Minibinder replacements against the flagellar export chaperone FliS

A loop tryptophan stood out at this site on FliS, a flagellar export chaperone from Gemmataceae, offering a broad ring beside a largely hydrophobic helical surface. The design set against it was a helical minibinder of 63 residues.

Target sequence: MNPYRRYQQQSEPATGWTRMDLLLALYDKALERLDKAEAALQARDQAGAVTLLLKAQQIVMALAEGVRVEVNPEVNGNILRLYEYAAHELARADLEGVGNVRKVLRTLREGFEAVRAEGNAMERDGRLTPMSHAAVVAATA

Starting binder sequence: EFLDALESYFGSPDYARAFLRKFVSLGAAESEEIVDEIARPFGLSEEETEELREEYRAAKRAQ

Backbone model:
Amino acid sequence: MNPYRRYQQQSEPATGWTRMDLLLALYDKALERLDKAEAALQARDQAGAVTLLLKAQQIVMALAEGVRVEVNPEVNGNILRLYEYAAHELARADLEGVGNVRKVLRTLREGFEAVRAEGNAMERDGRLTPMSHAAVVAATA
Amino acid sequence: EFLDALESYFGSPDYARAFLRKFVSLGAAESEEIVDEIARPFGLSEEETEELREEYRAAKRAQ
Repeated sequence: MNPYRRYQQQSEPATGWTRMDLLLALYDKALERLDKAEAALQARDQAGAVTLLLKAQQIVMALAEGVRVEVNPEVNGNILRLYEYAAHELARADLEGVGNVRKVLRTLREGFEAVRAEGNAMERDGRLTPMSHAAVVAATA
Repeated sequence: EFLDALESYFGSPDYARAFLRKFVSLGAAESEEIVDEIARPFGLSEEETEELREEYRAAKRAQ
């Protein structure tokens, strides 16, 4: 049985992860870690908060590494600056920094969410760059 | 403009694969099944997929 047969049948609701789904899931995990870090700070669990904030910062840095400024220097440059700001604010390890980062991530997530349907359609229609040479070879064979 | 930003993450297969590895290693995957559902569309070999499964398990144990 081909493990990919499922996504042909299930289309969107439960499976069939797209590259957009992956991106948005990273935002959600970072926001979840911010919420937990806030609760830890409010409970005076500084060590627990720092652990969660470092994990959130690693997500922000991973997002920043994926930004290719040359694709759209103005838009992607601004996004990169927001990620750099967020990483700096996470290092404060306090409630104000958490609030500032939450606002940045929600704003960026909202922007990507607004184009989610278009991004998913592009992937389903094969209009995004293929992920592997094996997938490219299969498409051309 | 946000569609152009998507090209940043997915216009290079190498970047997209690195992003997937971070997604898993940073604990963002909610189940091991998600690793399987992403690995094939992302063109990972069975060997690479097994590496990701192990990273998922390690990340799950860490938190």

Every structure and outcome here was computed, and none was measured in a laboratory. At the start, the binder's first helix lay against target Met20, Phe112 and Val115 and reached the loop at Arg68. Its second helix covered target Leu22, Leu23 and Leu26, and both its second and third helices touched target Trp17. Each trial made one replacement in the working design, meaning the best binder so far.

Trial 1. In the Leu6→Tyr variant, predicted binding was about as strong as in the starting design. This first-helix leucine rested on target Met20 and Phe112. Tyrosine kept both, added Arg19, Gly119 and Leu128, and hydrogen-bonded to the Met20 backbone. Binder Glu7 and Ser8 lost hydrogen bonds to target Arg68, which may have offset the gains.

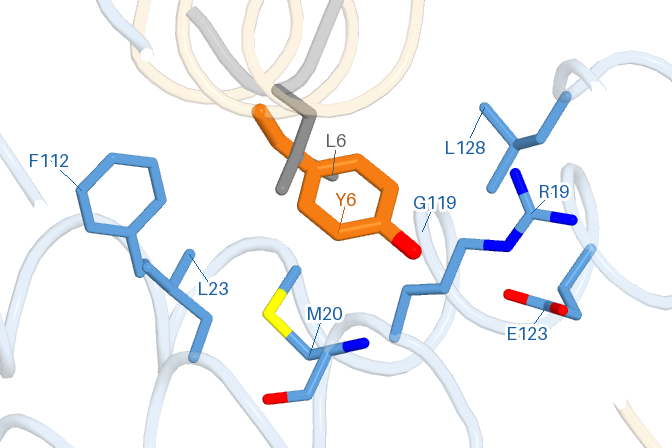
Leu6→Tyr, with the old side chain gray, the new one orange, and target residues including Met20 and Phe112 blue. The close-ups each come from a single predicted structure, whose polar contacts are dashed; some don't hold up in repeat predictions, and the text doesn't count them.

Trial 2. With Glu7→Asp, the binder was predicted to hold about as well as the working design. Shortening this first-helix acid exchanged contacts with target Arg68 and Val71 for packing against Leu128 and hydrogen bonds to Arg19 and Thr129, apparently an even trade.

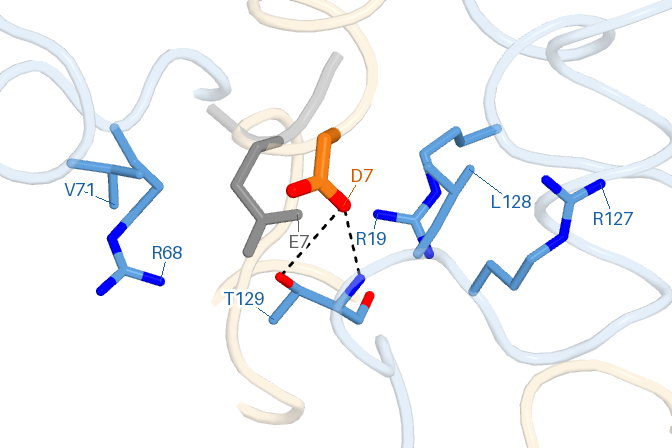
Glu7→Asp with target Arg19, Arg68, Val71, Leu128 and Thr129.

Trial 3. Swapping in Phe42→Asn left modelled binding about the same. The third-helix ring had touched target Arg19, Leu22 and Met131, whereas the smaller, polar asparagine reached only Met131. The ring's extra packing seemed dispensable in this design.

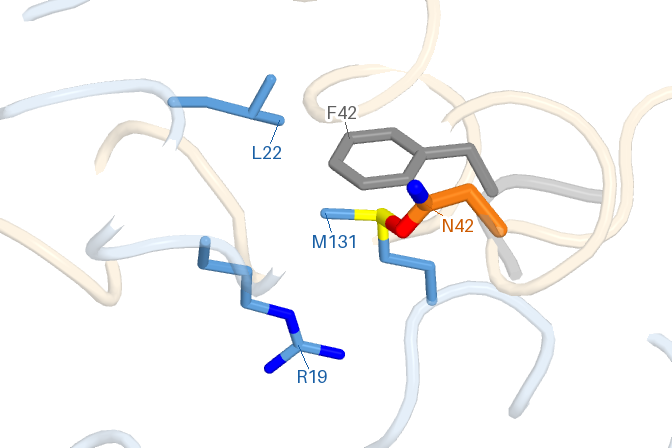
Phe42→Asn beside target Arg19, Leu22 and Met131.

Trial 4. Phe2→Asp tended to worsen predicted binding. Near the start of the first helix, phenylalanine had lain against target Gly111, Phe112 and Val115. The variant could not be placed reliably, but a charged carboxylate would plausibly suit that nonpolar patch poorly.

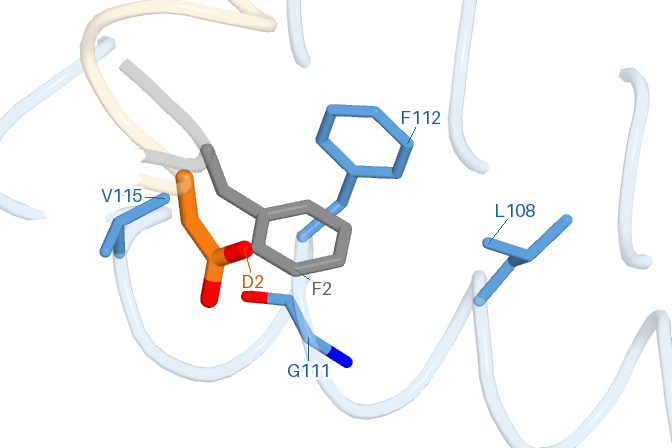
Phe2→Asp with target Leu108, Gly111, Phe112 and Val115.

Trial 5. The prediction for Phe10→Ser placed it below the working design. This first-helix ring had leaned on target Arg19, whose long side chain offers a packing surface as well as a charge. Serine was probably too small to substitute, although its contacts remained uncertain.

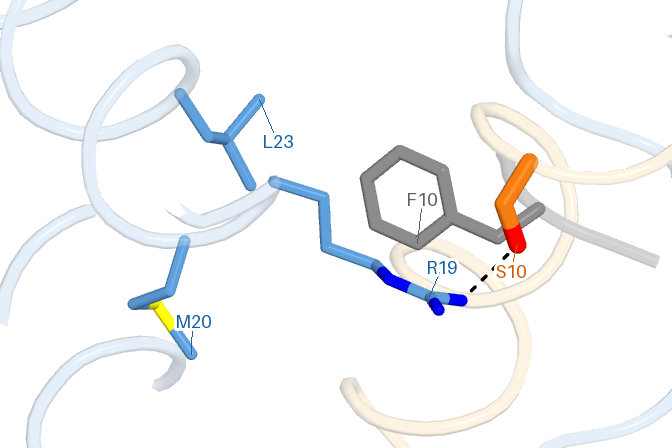
Phe10→Ser near target Arg19, Met20 and Leu23.

Trial 6. In the Gly27→Gln variant, the computed hold on the target was weaker. Glycine, in the loop after the second helix, only grazed target Lys29 and Arg33, and the variant had no dependable placement, so contacts did not explain the result. The loop may have needed backbone angles that favor glycine.

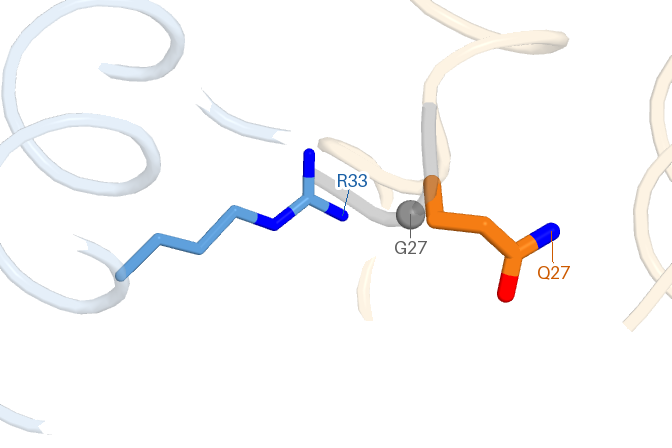
Gly27→Gln with target Arg33.

Trial 7. Evaluated with Leu6→Val, the binder was expected to bind about as strongly as the working design. Valine preserved the first helix's contacts with target Met20 and Phe112, suggesting that a smaller hydrophobic side chain could do leucine's job.

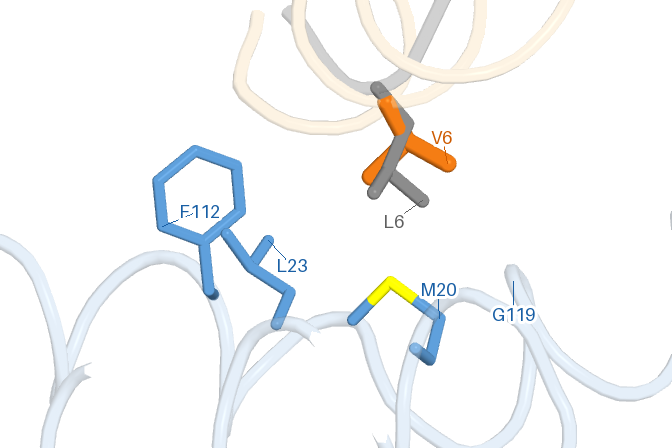
Leu6→Val among target Met20, Leu23, Phe112 and Gly119.

Trial 8. Introducing Ser8→Asp produced a weaker predicted binder. This first-helix serine had nestled against target Val67 and Arg68, hydrogen-bonding to the Arg68 backbone and to Asn76. No trustworthy arrangement emerged for aspartate, whose charge, extra bulk or lack of a hydroxyl donor may have been responsible.

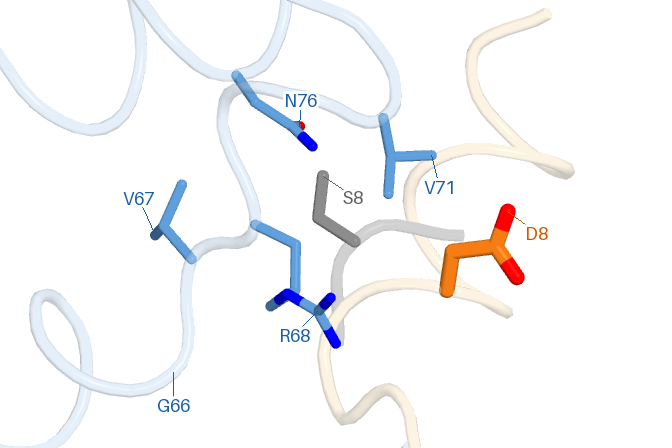
Ser8→Asp beside target Val67, Arg68 and Asn76.

Trial 9. Glu30→Leu sharply worsened modelled binding. The loop glutamate had formed a salt bridge with target Lys29, despite the like charge of target Glu32 nearby. Leucine cannot form that bridge, a likely cause of the drop, though the variant's position on the target was unresolved.

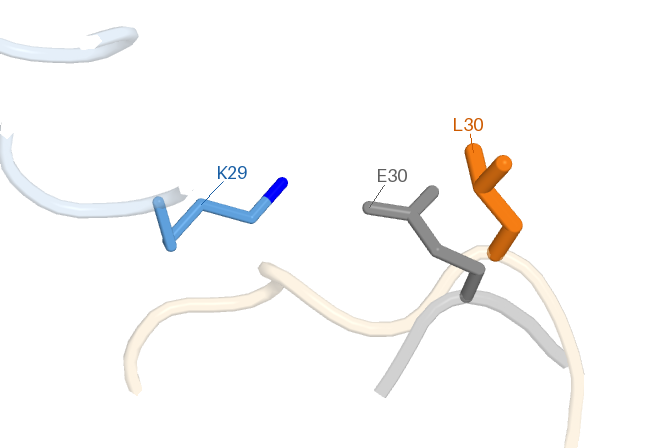
Glu30→Leu with target Lys29, the variant laid onto the earlier design's pose.

Trial 10. Computation ranked Pro41→Ser far above the working design. The third-helix proline had merely brushed target Met131, whereas serine settled against Gly16 and Trp17 and hydrogen-bonded to the Trp17 backbone. That bond, perhaps with relief of proline's strain on the helix, apparently outweighed first-helix contacts lost at target Val67, Arg68 and Asn76. Ser41 was carried forward.

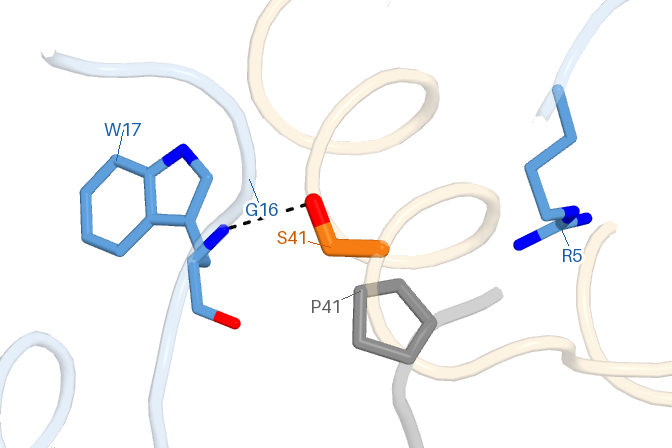
Pro41→Ser with target Gly16 and Trp17, the old binder laid onto the new pose.

Trial 11. In the Tyr9→Gln variant, predicted binding was stronger. The first-helix tyrosine had touched target Leu23, Leu63 and Gly66, with hydrogen bonds to Tyr83 and the Leu63 backbone. Glutamine kept only Gly66, so the benefit may have arisen nearby: binder Leu3 and Glu7 reached target Met122, and the backbone of binder Phe10 hydrogen-bonded to target Arg19. Gln9 joined the working design.

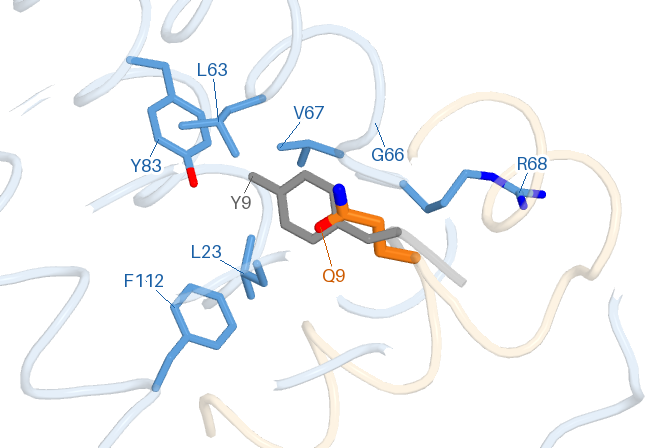
Tyr9→Gln among target Leu23, Leu63, Gly66 and Tyr83.

Trial 12. With Pro13→Asp, the binder was modelled as binding far more weakly. Early in the second helix, proline had rested on target Thr129, while aspartate met Ser132 and hydrogen-bonded to the His133 backbone. The cost may have lain elsewhere, as binder Glu7 left target Met122, binder Phe19 left target Leu23, and the Phe10 backbone lost its bond to target Arg19.

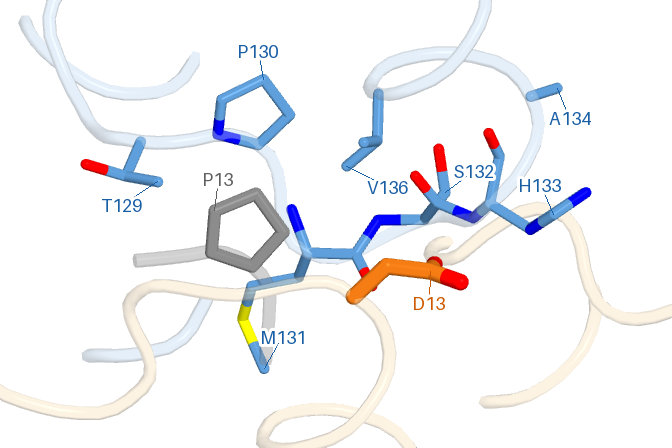
Pro13→Asp near target Thr129, Ser132 and His133.

Trial 13. Swapping Leu6→Tyr into the design carrying Gln9 and Ser41 gave a far stronger predicted binder. Here leucine touched only target Met20 and Gly119. Tyrosine added Arg19, Phe112, Met122 and a hydrogen bond to the Met20 backbone. Unlike in trial 1, it restored a missing contact with target Phe112 and cost none elsewhere, which may explain the different outcome. Tyr6 was kept.

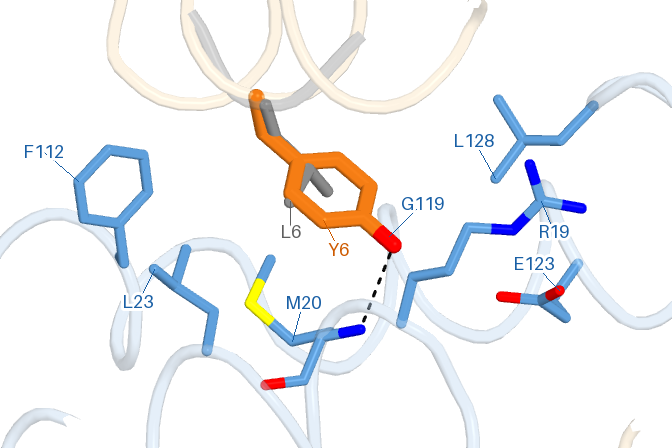
Leu6→Tyr among target Arg19, Met20, Phe112 and Gly119.

Trial 14. Tyr6→Glu greatly reduced expected binding. Glutamate made no lasting contact in place of the ring's packing around target Met20 and Phe112. The binder shifted, and its Phe2 lost target Leu108, Gly111 and Phe112, consistent with a charge being unwelcome on this mostly nonpolar surface.

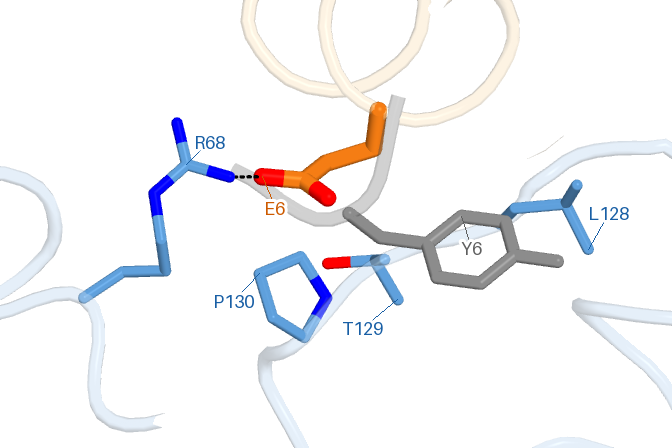
Tyr6→Glu with target Arg68, Leu128 and Thr129, the old binder laid onto the new pose.

Trial 15. Modelling put Tyr15→Asp below the working design. This second-helix position traded packing against target Gly66 for a salt bridge with Arg68. Despite new hydrogen bonds elsewhere, that apparently failed to repay the lost packing, which included binder Gln9 on target Val67 and binder Phe19 on target Leu63.

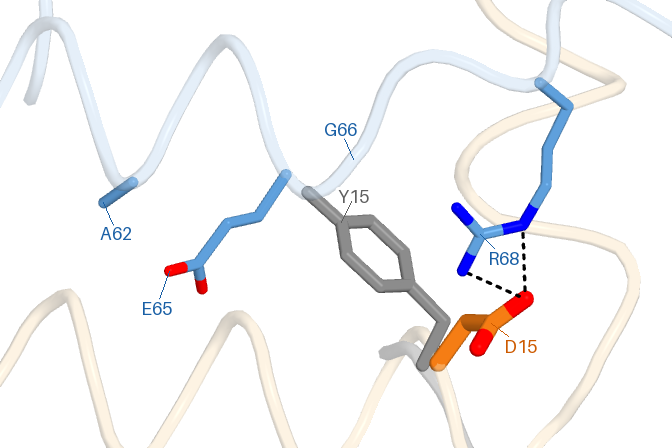
Tyr15→Asp beside target Gly66 and Arg68.

Trial 16. In the Tyr6→Phe variant, computed binding roughly matched the working design. Phenylalanine retained target Arg19, Met20, Phe112 and Gly119, exchanged Met122 for Leu128, and lacked the bond to the Met20 backbone. The ring therefore seemed to matter more than the hydroxyl. Tyr6 stayed.

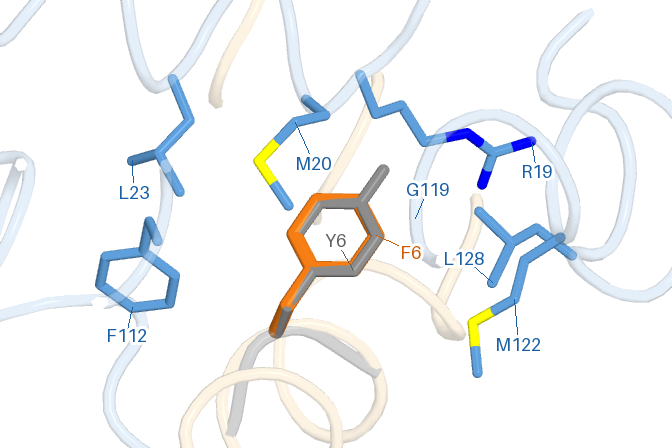
Tyr6→Phe among target Met20, Phe112, Met122 and Leu128.

Trial 17. With Ala28→Arg, the binder was predicted to hold far more weakly. The small loop alanine had sat against target Lys29, while arginine lay against Trp17 instead. Binder Glu30 lost its salt bridge to target Lys29, echoing trial 9, though other lost packing may also have contributed.

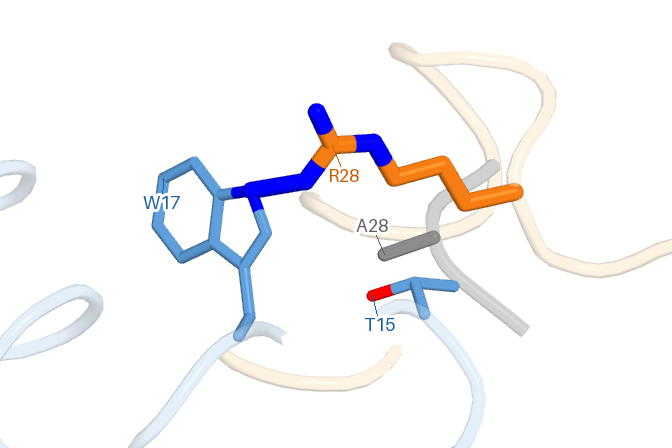
Ala28→Arg with target Thr15 and Trp17, the old binder laid onto the new pose.

The best design overall carried Leu6→Tyr + Tyr9→Gln + Pro41→Ser. It was predicted to bind far better than the start, and its interface was modelled with confidence.

Final binder sequence: EFLDAYESQFGSPDYARAFLRKFVSLGAAESEEIVDEIARSFGLSEEETEELREEYRAAKRAQ

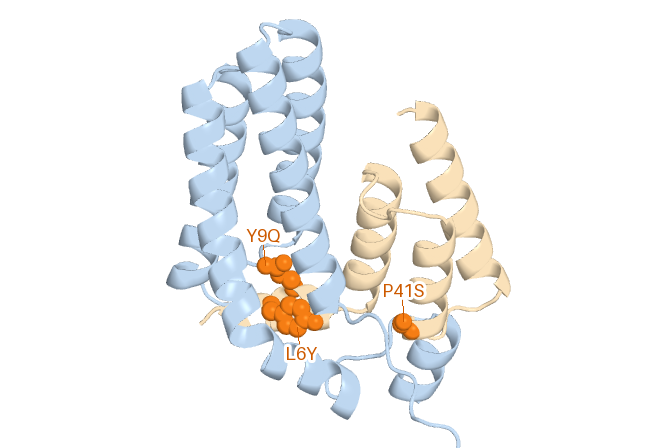
The whole final complex, with the target pale blue, the binder pale orange, and binder Tyr6, Gln9 and Ser41 as orange spheres.

The predictions favored aromatic packing from the binder's first helix: Phe2 against target Phe112, Phe10 against target Arg19 and, once Gln9 and Ser41 were present, tyrosine or phenylalanine at position 6 against target Met20. Bulk did not help everywhere, since glutamine outranked tyrosine at position 9. Binder Phe19 and Phe23 covered the target's central leucines, although neither was tested by replacement. The favored polar anchors were serine at position 41, bonded to the backbone of target Trp17, and glutamate at position 30, paired with target Lys29, with small residues retained at loop positions 27 and 28.

The predictions disfavored aspartate at binder positions 2, 8, 13 and 15, glutamate at 6, proline at 41, and replacements that broke the bridge to target Lys29. On this surface, they favored keeping the nonpolar patches covered over gaining a hydrogen bond or salt bridge through an added charge.